# Designing a minibinder for an exposed strand between acidic patches

A binder at this site on the dinitrogenase iron-molybdenum cofactor biosynthesis domain-containing protein from Pseudomonadota faced a mixed surface. An exposed strand offered backbone hydrogen bonds, while a nearby loop and helix carried acidic groups, which are costly to bury without partners. All structures and effects described here were model predictions, untested by experiment.

Target sequence: MKIAIAVTSSEEDAHVDRRGARAPYYLILTTDSGLSKILSNPVSQDERRVGPQAAAFLVSEGVDEVVAGDFGPKFRAELENNKITCTEMTGTASQVIDKLMS

Starting 64-residue binder: MEVNIEGVRIVIRPEPRPDGLFLFLKAEGEDEAYVIYFRRRQARRMRRVVLAVVAELIERARRQ

Each design made swaps in the template, the best binder so far, and was compared with it. Residues belong to the binder unless assigned to the target.

## Between the acidic loop and the helix

The first design combined R13A, R17G, I36V and E56Y. R13 lay against target E12, R17 formed a salt bridge with target D98, I36 touched target L35, and E56 had no steady partner. Computed binding went down. A13 and V36 kept their neighbours and Y56 grazed target K37, but G17 lost the salt bridge, one plausible cause.

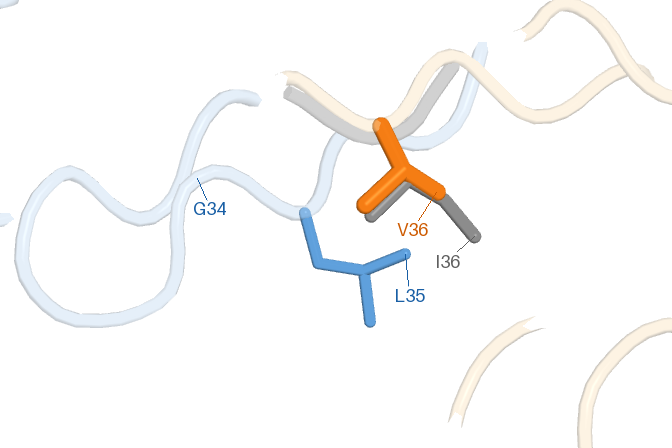
I36V near target G34 and L35, with the old side chain gray, the new one orange and target residues blue. Throughout, dashed lines are the polar contacts of just the one model drawn; the text follows the consensus of the predictions, so the two can differ.

E15S replaced a loop glutamate lying close to the like charge of target E12. This swap was expected to help, and it entered the template. S15 hydrogen-bonded to target D98, while R9 and R13 gained salt bridges with target E11 and E12, respectively. Relief of repulsion probably outweighed the contacts lost by R39 and R45.

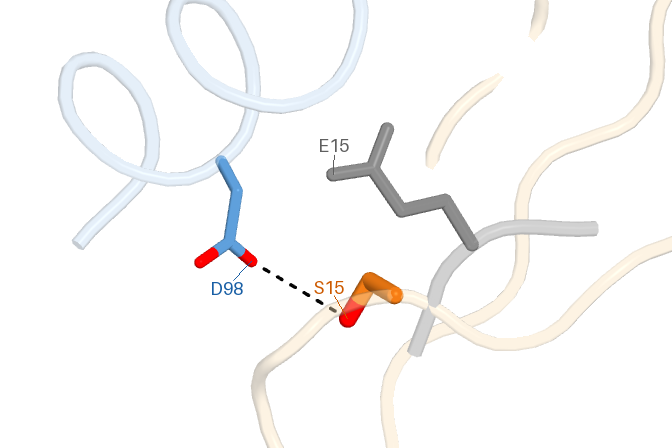
E15S beside target D98, with the old binder laid onto the new pose.

## The paired strands and their flanks

V35I was paired with V49M. V35 bonded to the backbone of target S36 and touched target I38, while V49 had no lasting contact. Computed binding held level, so the template stayed. I35 additionally reached target I97 and M49 met target L35, but the extra nonpolar contact apparently added little.

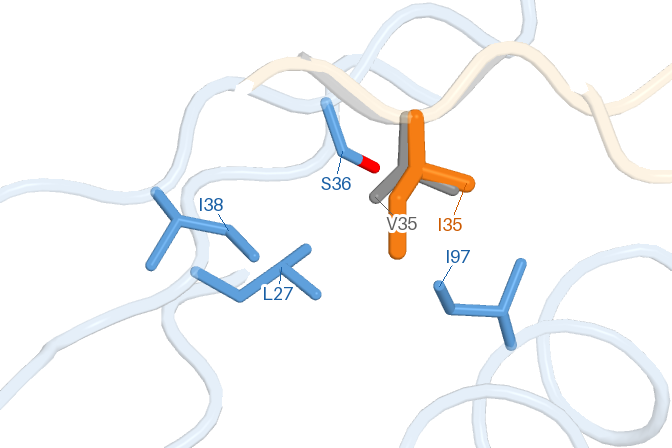
V35I among target L27, S36, I38 and I97.

V49M was then tried with R13M, replacing an arginine that formed a salt bridge with target E12 and a hydrogen bond with target S94. The pair was expected to make little difference and was not kept. M13 still rested on target E12, and R9 took up the salt bridge, perhaps compensating.

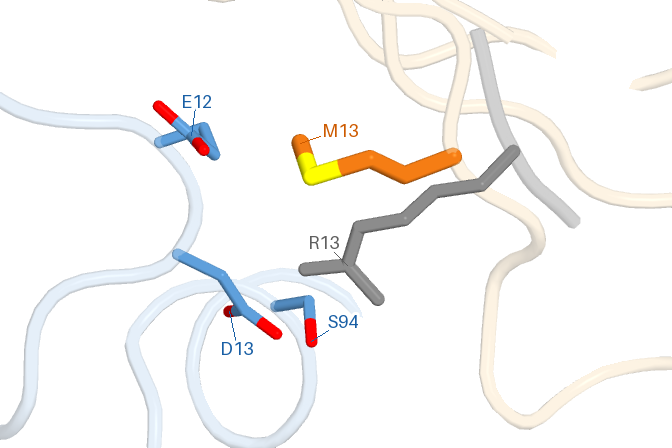
R13M near target E12, D13 and S94.

Another design combined P16H, A33W, V35N and Y37K. P16 touched target D98, while A33, V35 and Y37 paired with the backbone of target I38, S36 and G34, respectively. Computed binding fell sharply, and no reliable pose emerged. Three changes along the pairing strand may have spoiled its fit, though none could be blamed individually.

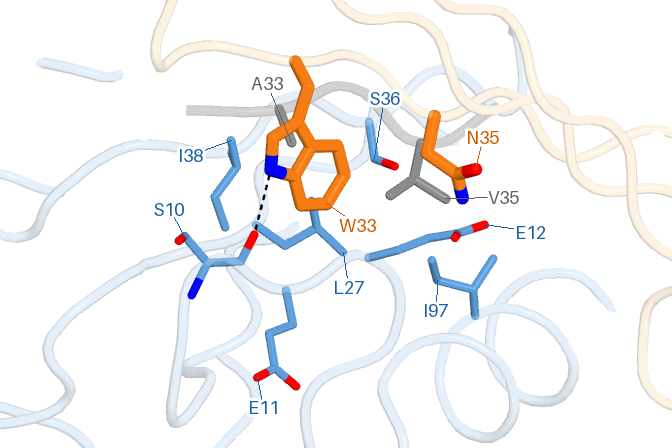
A33W and V35N with target S10, E11, E12, L27, S36, I38 and I97.

S15E and Y37R altered two residues that hydrogen-bonded to target D98; Y37 also covered target I97 and M101. This was expected to be a weaker binder. R37 formed a salt bridge with target D98 but lost target I97, and E15 sat near target E12 and D13. Renewed repulsion probably contributed, since the salt bridges of R9 and R13 vanished too.

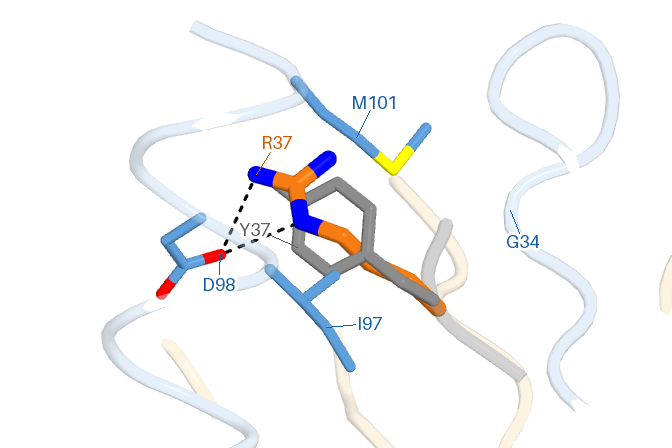
Y37R beside target G34, I97, D98 and M101.

R17K, D31Y, E32R and V35R came together. R17 had touched target D98, D31 had hydrogen-bonded to target S10 and Y25, and E32 and V35 had rested on target L39 and I38, respectively. The set was expected to hurt badly. No dependable pose remained, possibly because arginine at 35 put a long, charged group into nonpolar surroundings.

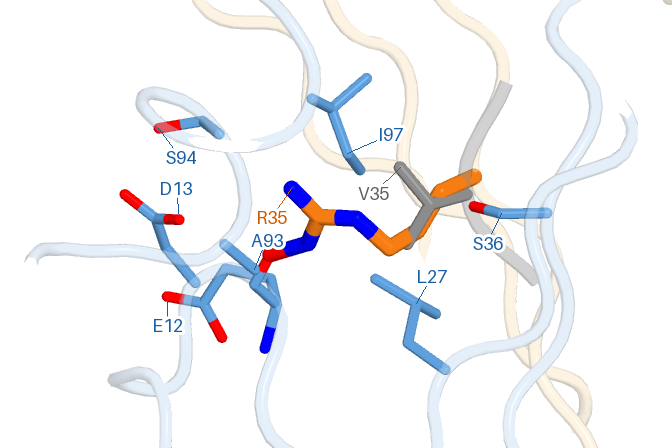
V35R with target E12, D13, L27, S36, A93, S94 and I97.

## The aromatic side chains and their neighbours

F22L and Y34H changed one ring lying on target S94, I97 and D98 and another lying on target K37. Computed binding barely moved, and the template stood. L22 retained target S94 and I97, and H34 retained target K37, suggesting that smaller side chains could do both jobs.

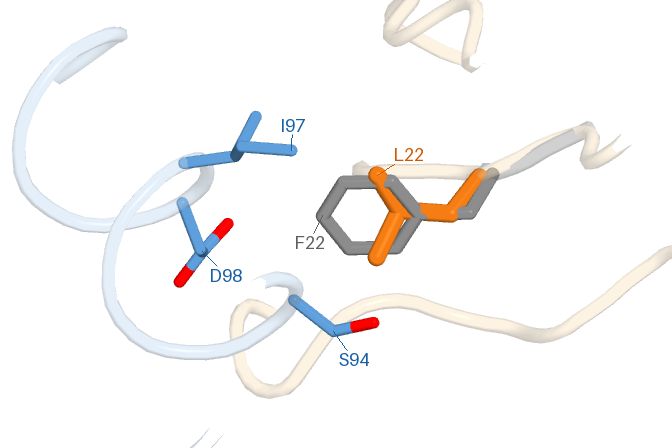
F22L against target S94, I97 and D98.

F24Y was combined with A33W. F24 lay across target S10, E11 and E12, and A33 sat against target I38. This was expected to be a much weaker binder, and its pose was uncertain. Both swaps added bulk, so crowding was a plausible reason.

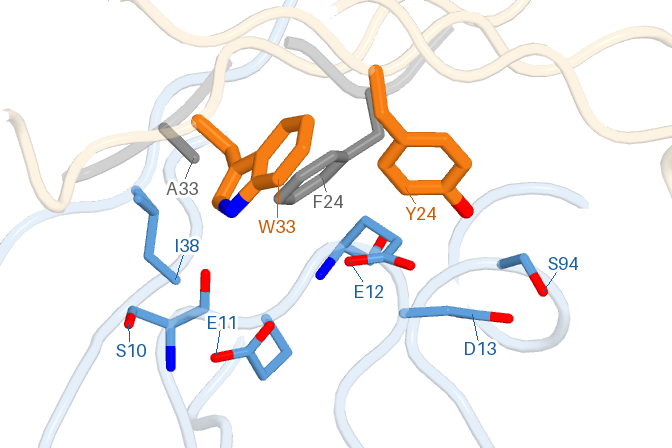
A33W and F24Y near target S10, E11, E12, D13, I38 and S94.

R9V, P16D, F22L and V35I followed. R9 had a salt bridge with target E11, P16 touched target D98, F22 lay on the target helix, and V35 met target I38. No clear change in binding was predicted, and the swaps were dropped. V9 lost its bridge, D16 approached the like charge of target D98, and L22 kept only target S94. New contacts, including I35 with target I97, may have offset these costs.

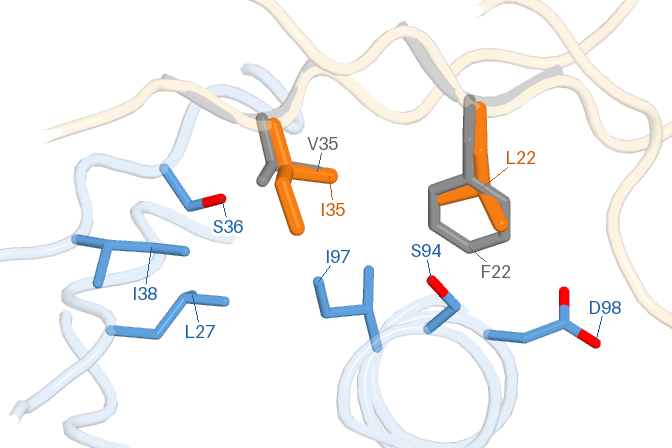
V35I and F22L with target L27, S36, I38, S94, I97 and D98.

R17D, F22L, F24L and D31T changed two residues touching the target helix (R17, F22) and two touching target S10 (F24, D31). Computed binding dropped steeply, leaving no trustworthy pose. Because F22L had been tolerated twice, suspicion fell on the other three.

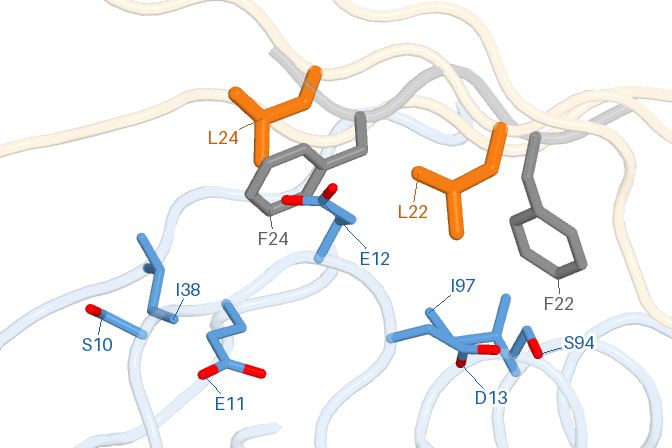
F22L and F24L near target S10, E11, E12, D13, I38, S94 and I97.

E32I and A33V replaced residues resting on target L39 and I38, respectively. The pair was expected to hurt greatly. V33 kept its backbone pairing, but I32 shifted to target K37, and S15 and F22 lost target D98. A branched side chain at either position may have displaced the binder, though the contacts hardly explained so large a drop.

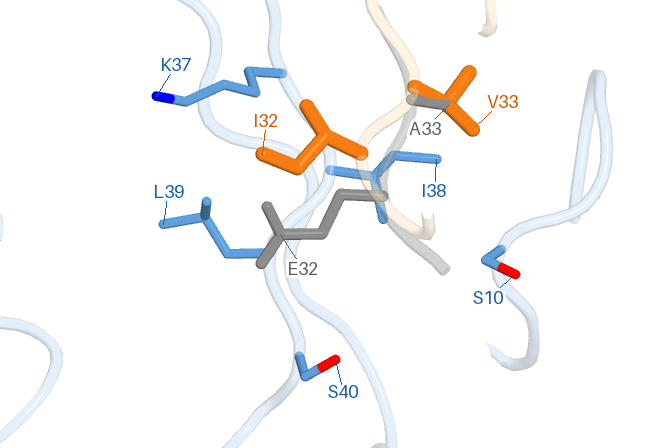
A33V and E32I beside target S10, K37, I38, L39 and S40.

F24I alone replaced the ring spanning target S10, E11 and E12. Computed binding went far down, and the binder could not be placed with confidence. Isoleucine is also nonpolar, so the size and flat shape of phenylalanine probably mattered.

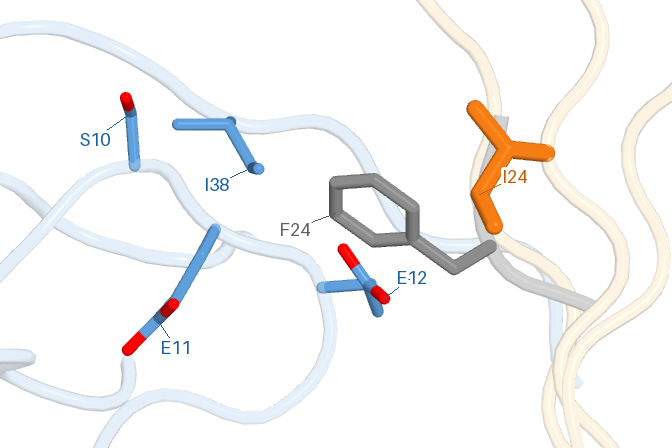
F24I near target S10, E11, E12 and I38.

G20H accompanied Y37Q. G20 had no steady partner, whereas Y37 covered target I97 and M101 and hydrogen-bonded to target D98. A much weaker binder was predicted. Q37 kept the hydrogen bond but lost both nonpolar contacts, a likely cost. H20 found no partner, although replacing glycine might have strained the fold.

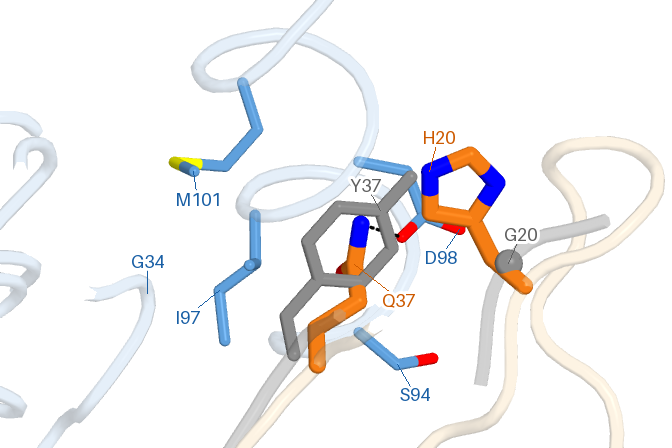
Y37Q and G20H with target G34, S94, I97, D98 and M101.

## The rim of the interface

R13F came with Q42D, V50A and V53A in the binder's helix. R13 engaged target E12 and S94; of the others, only V53 grazed the target, at L35. Computed binding declined. F13 moved onto target D13, and the helix positions made no steady contact. A poorly fitting ring or looser packing within the binder could have been responsible.

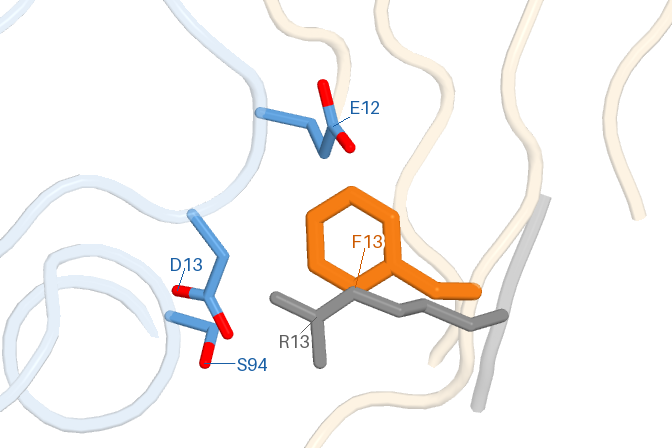
R13F near target E12, D13 and S94.

V3T, R13M, P16E and E28P formed another design. R13 engaged target E12 and S94, P16 touched target D98, and V3 and E28 had no regular partners. This was expected to be a stronger binder, and it became the template. M13 lay on target E12, which gained a salt bridge with R9. E16 hydrogen-bonded through its backbone to target D98 despite their like charges, while Y37 lost its bond there. That exchange, or a loop stiffened by P28, may have helped, but no swap was isolated.

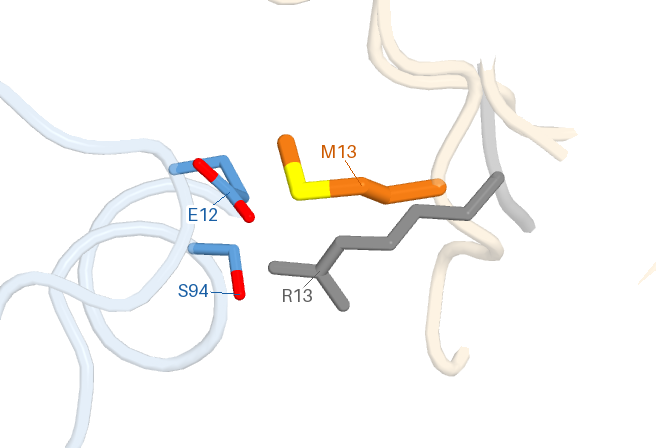
R13M beside target E12 and S94.

E30L and I58A changed two residues without steady target contacts. Computed binding went up, and both were kept. Neither new residue gained a steady partner, so contacts did not explain the gain.

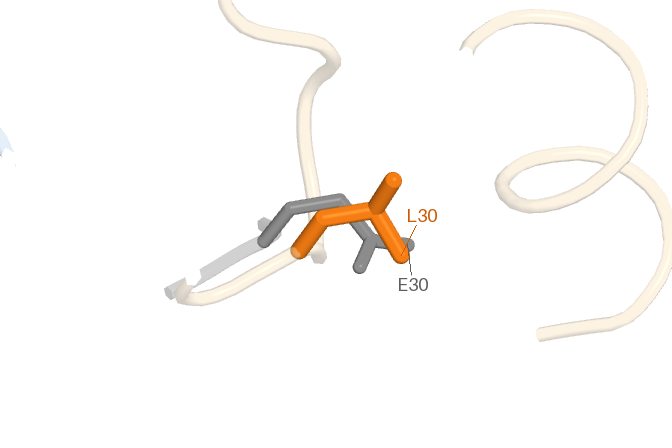
E30L, with no target residue close enough to be drawn.

## The assembled interface

The best design carried V3T, R13M, E15S, P16E, E28P, E30L and I58A. It was expected to be a much stronger binder than the start, and its interface was modelled with confidence.

Final binder: METNIEGVRIVIMPSERPDGLFLFLKAPGLDEAYVIYFRRRQARRMRRVVLAVVAELAERARRQ

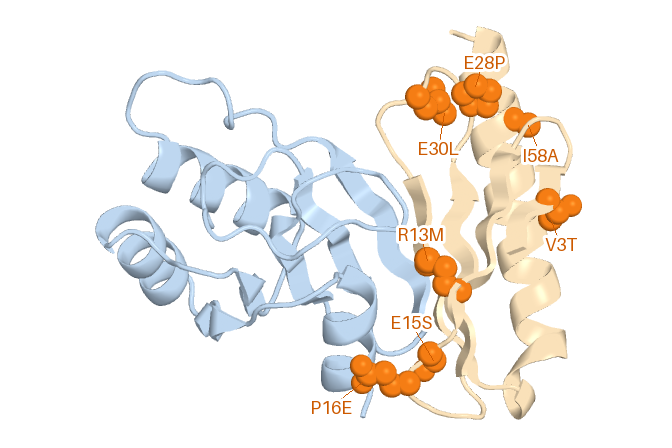
The whole final complex, with the target pale blue, the binder pale orange and side chains that differ from the start as orange spheres.

The predictions favored a binder strand paired through A33, V35 and Y37 with target I38, S36 and G34. They favored alanine at 33, valine or isoleucine at 35, and tyrosine at 37 over target M101. Designs with larger residues at 33, polar ones at 35 or replacements at 37 all had lower computed binding, though always alongside other swaps.

At the target's acidic loop, the clearest preferences were phenylalanine at 24, where even isoleucine was expected to hurt badly, and serine rather than glutamate at 15. R9 and K26 supplied countercharges, and D31 hydrogen-bonded to target S10 and Y25. Position 22 accepted phenylalanine or leucine against the target helix, and position 13 accepted arginine or methionine. Overall, the predictions favored preserving the shape of the central contacts and avoiding an acid at position 15, close to target E12.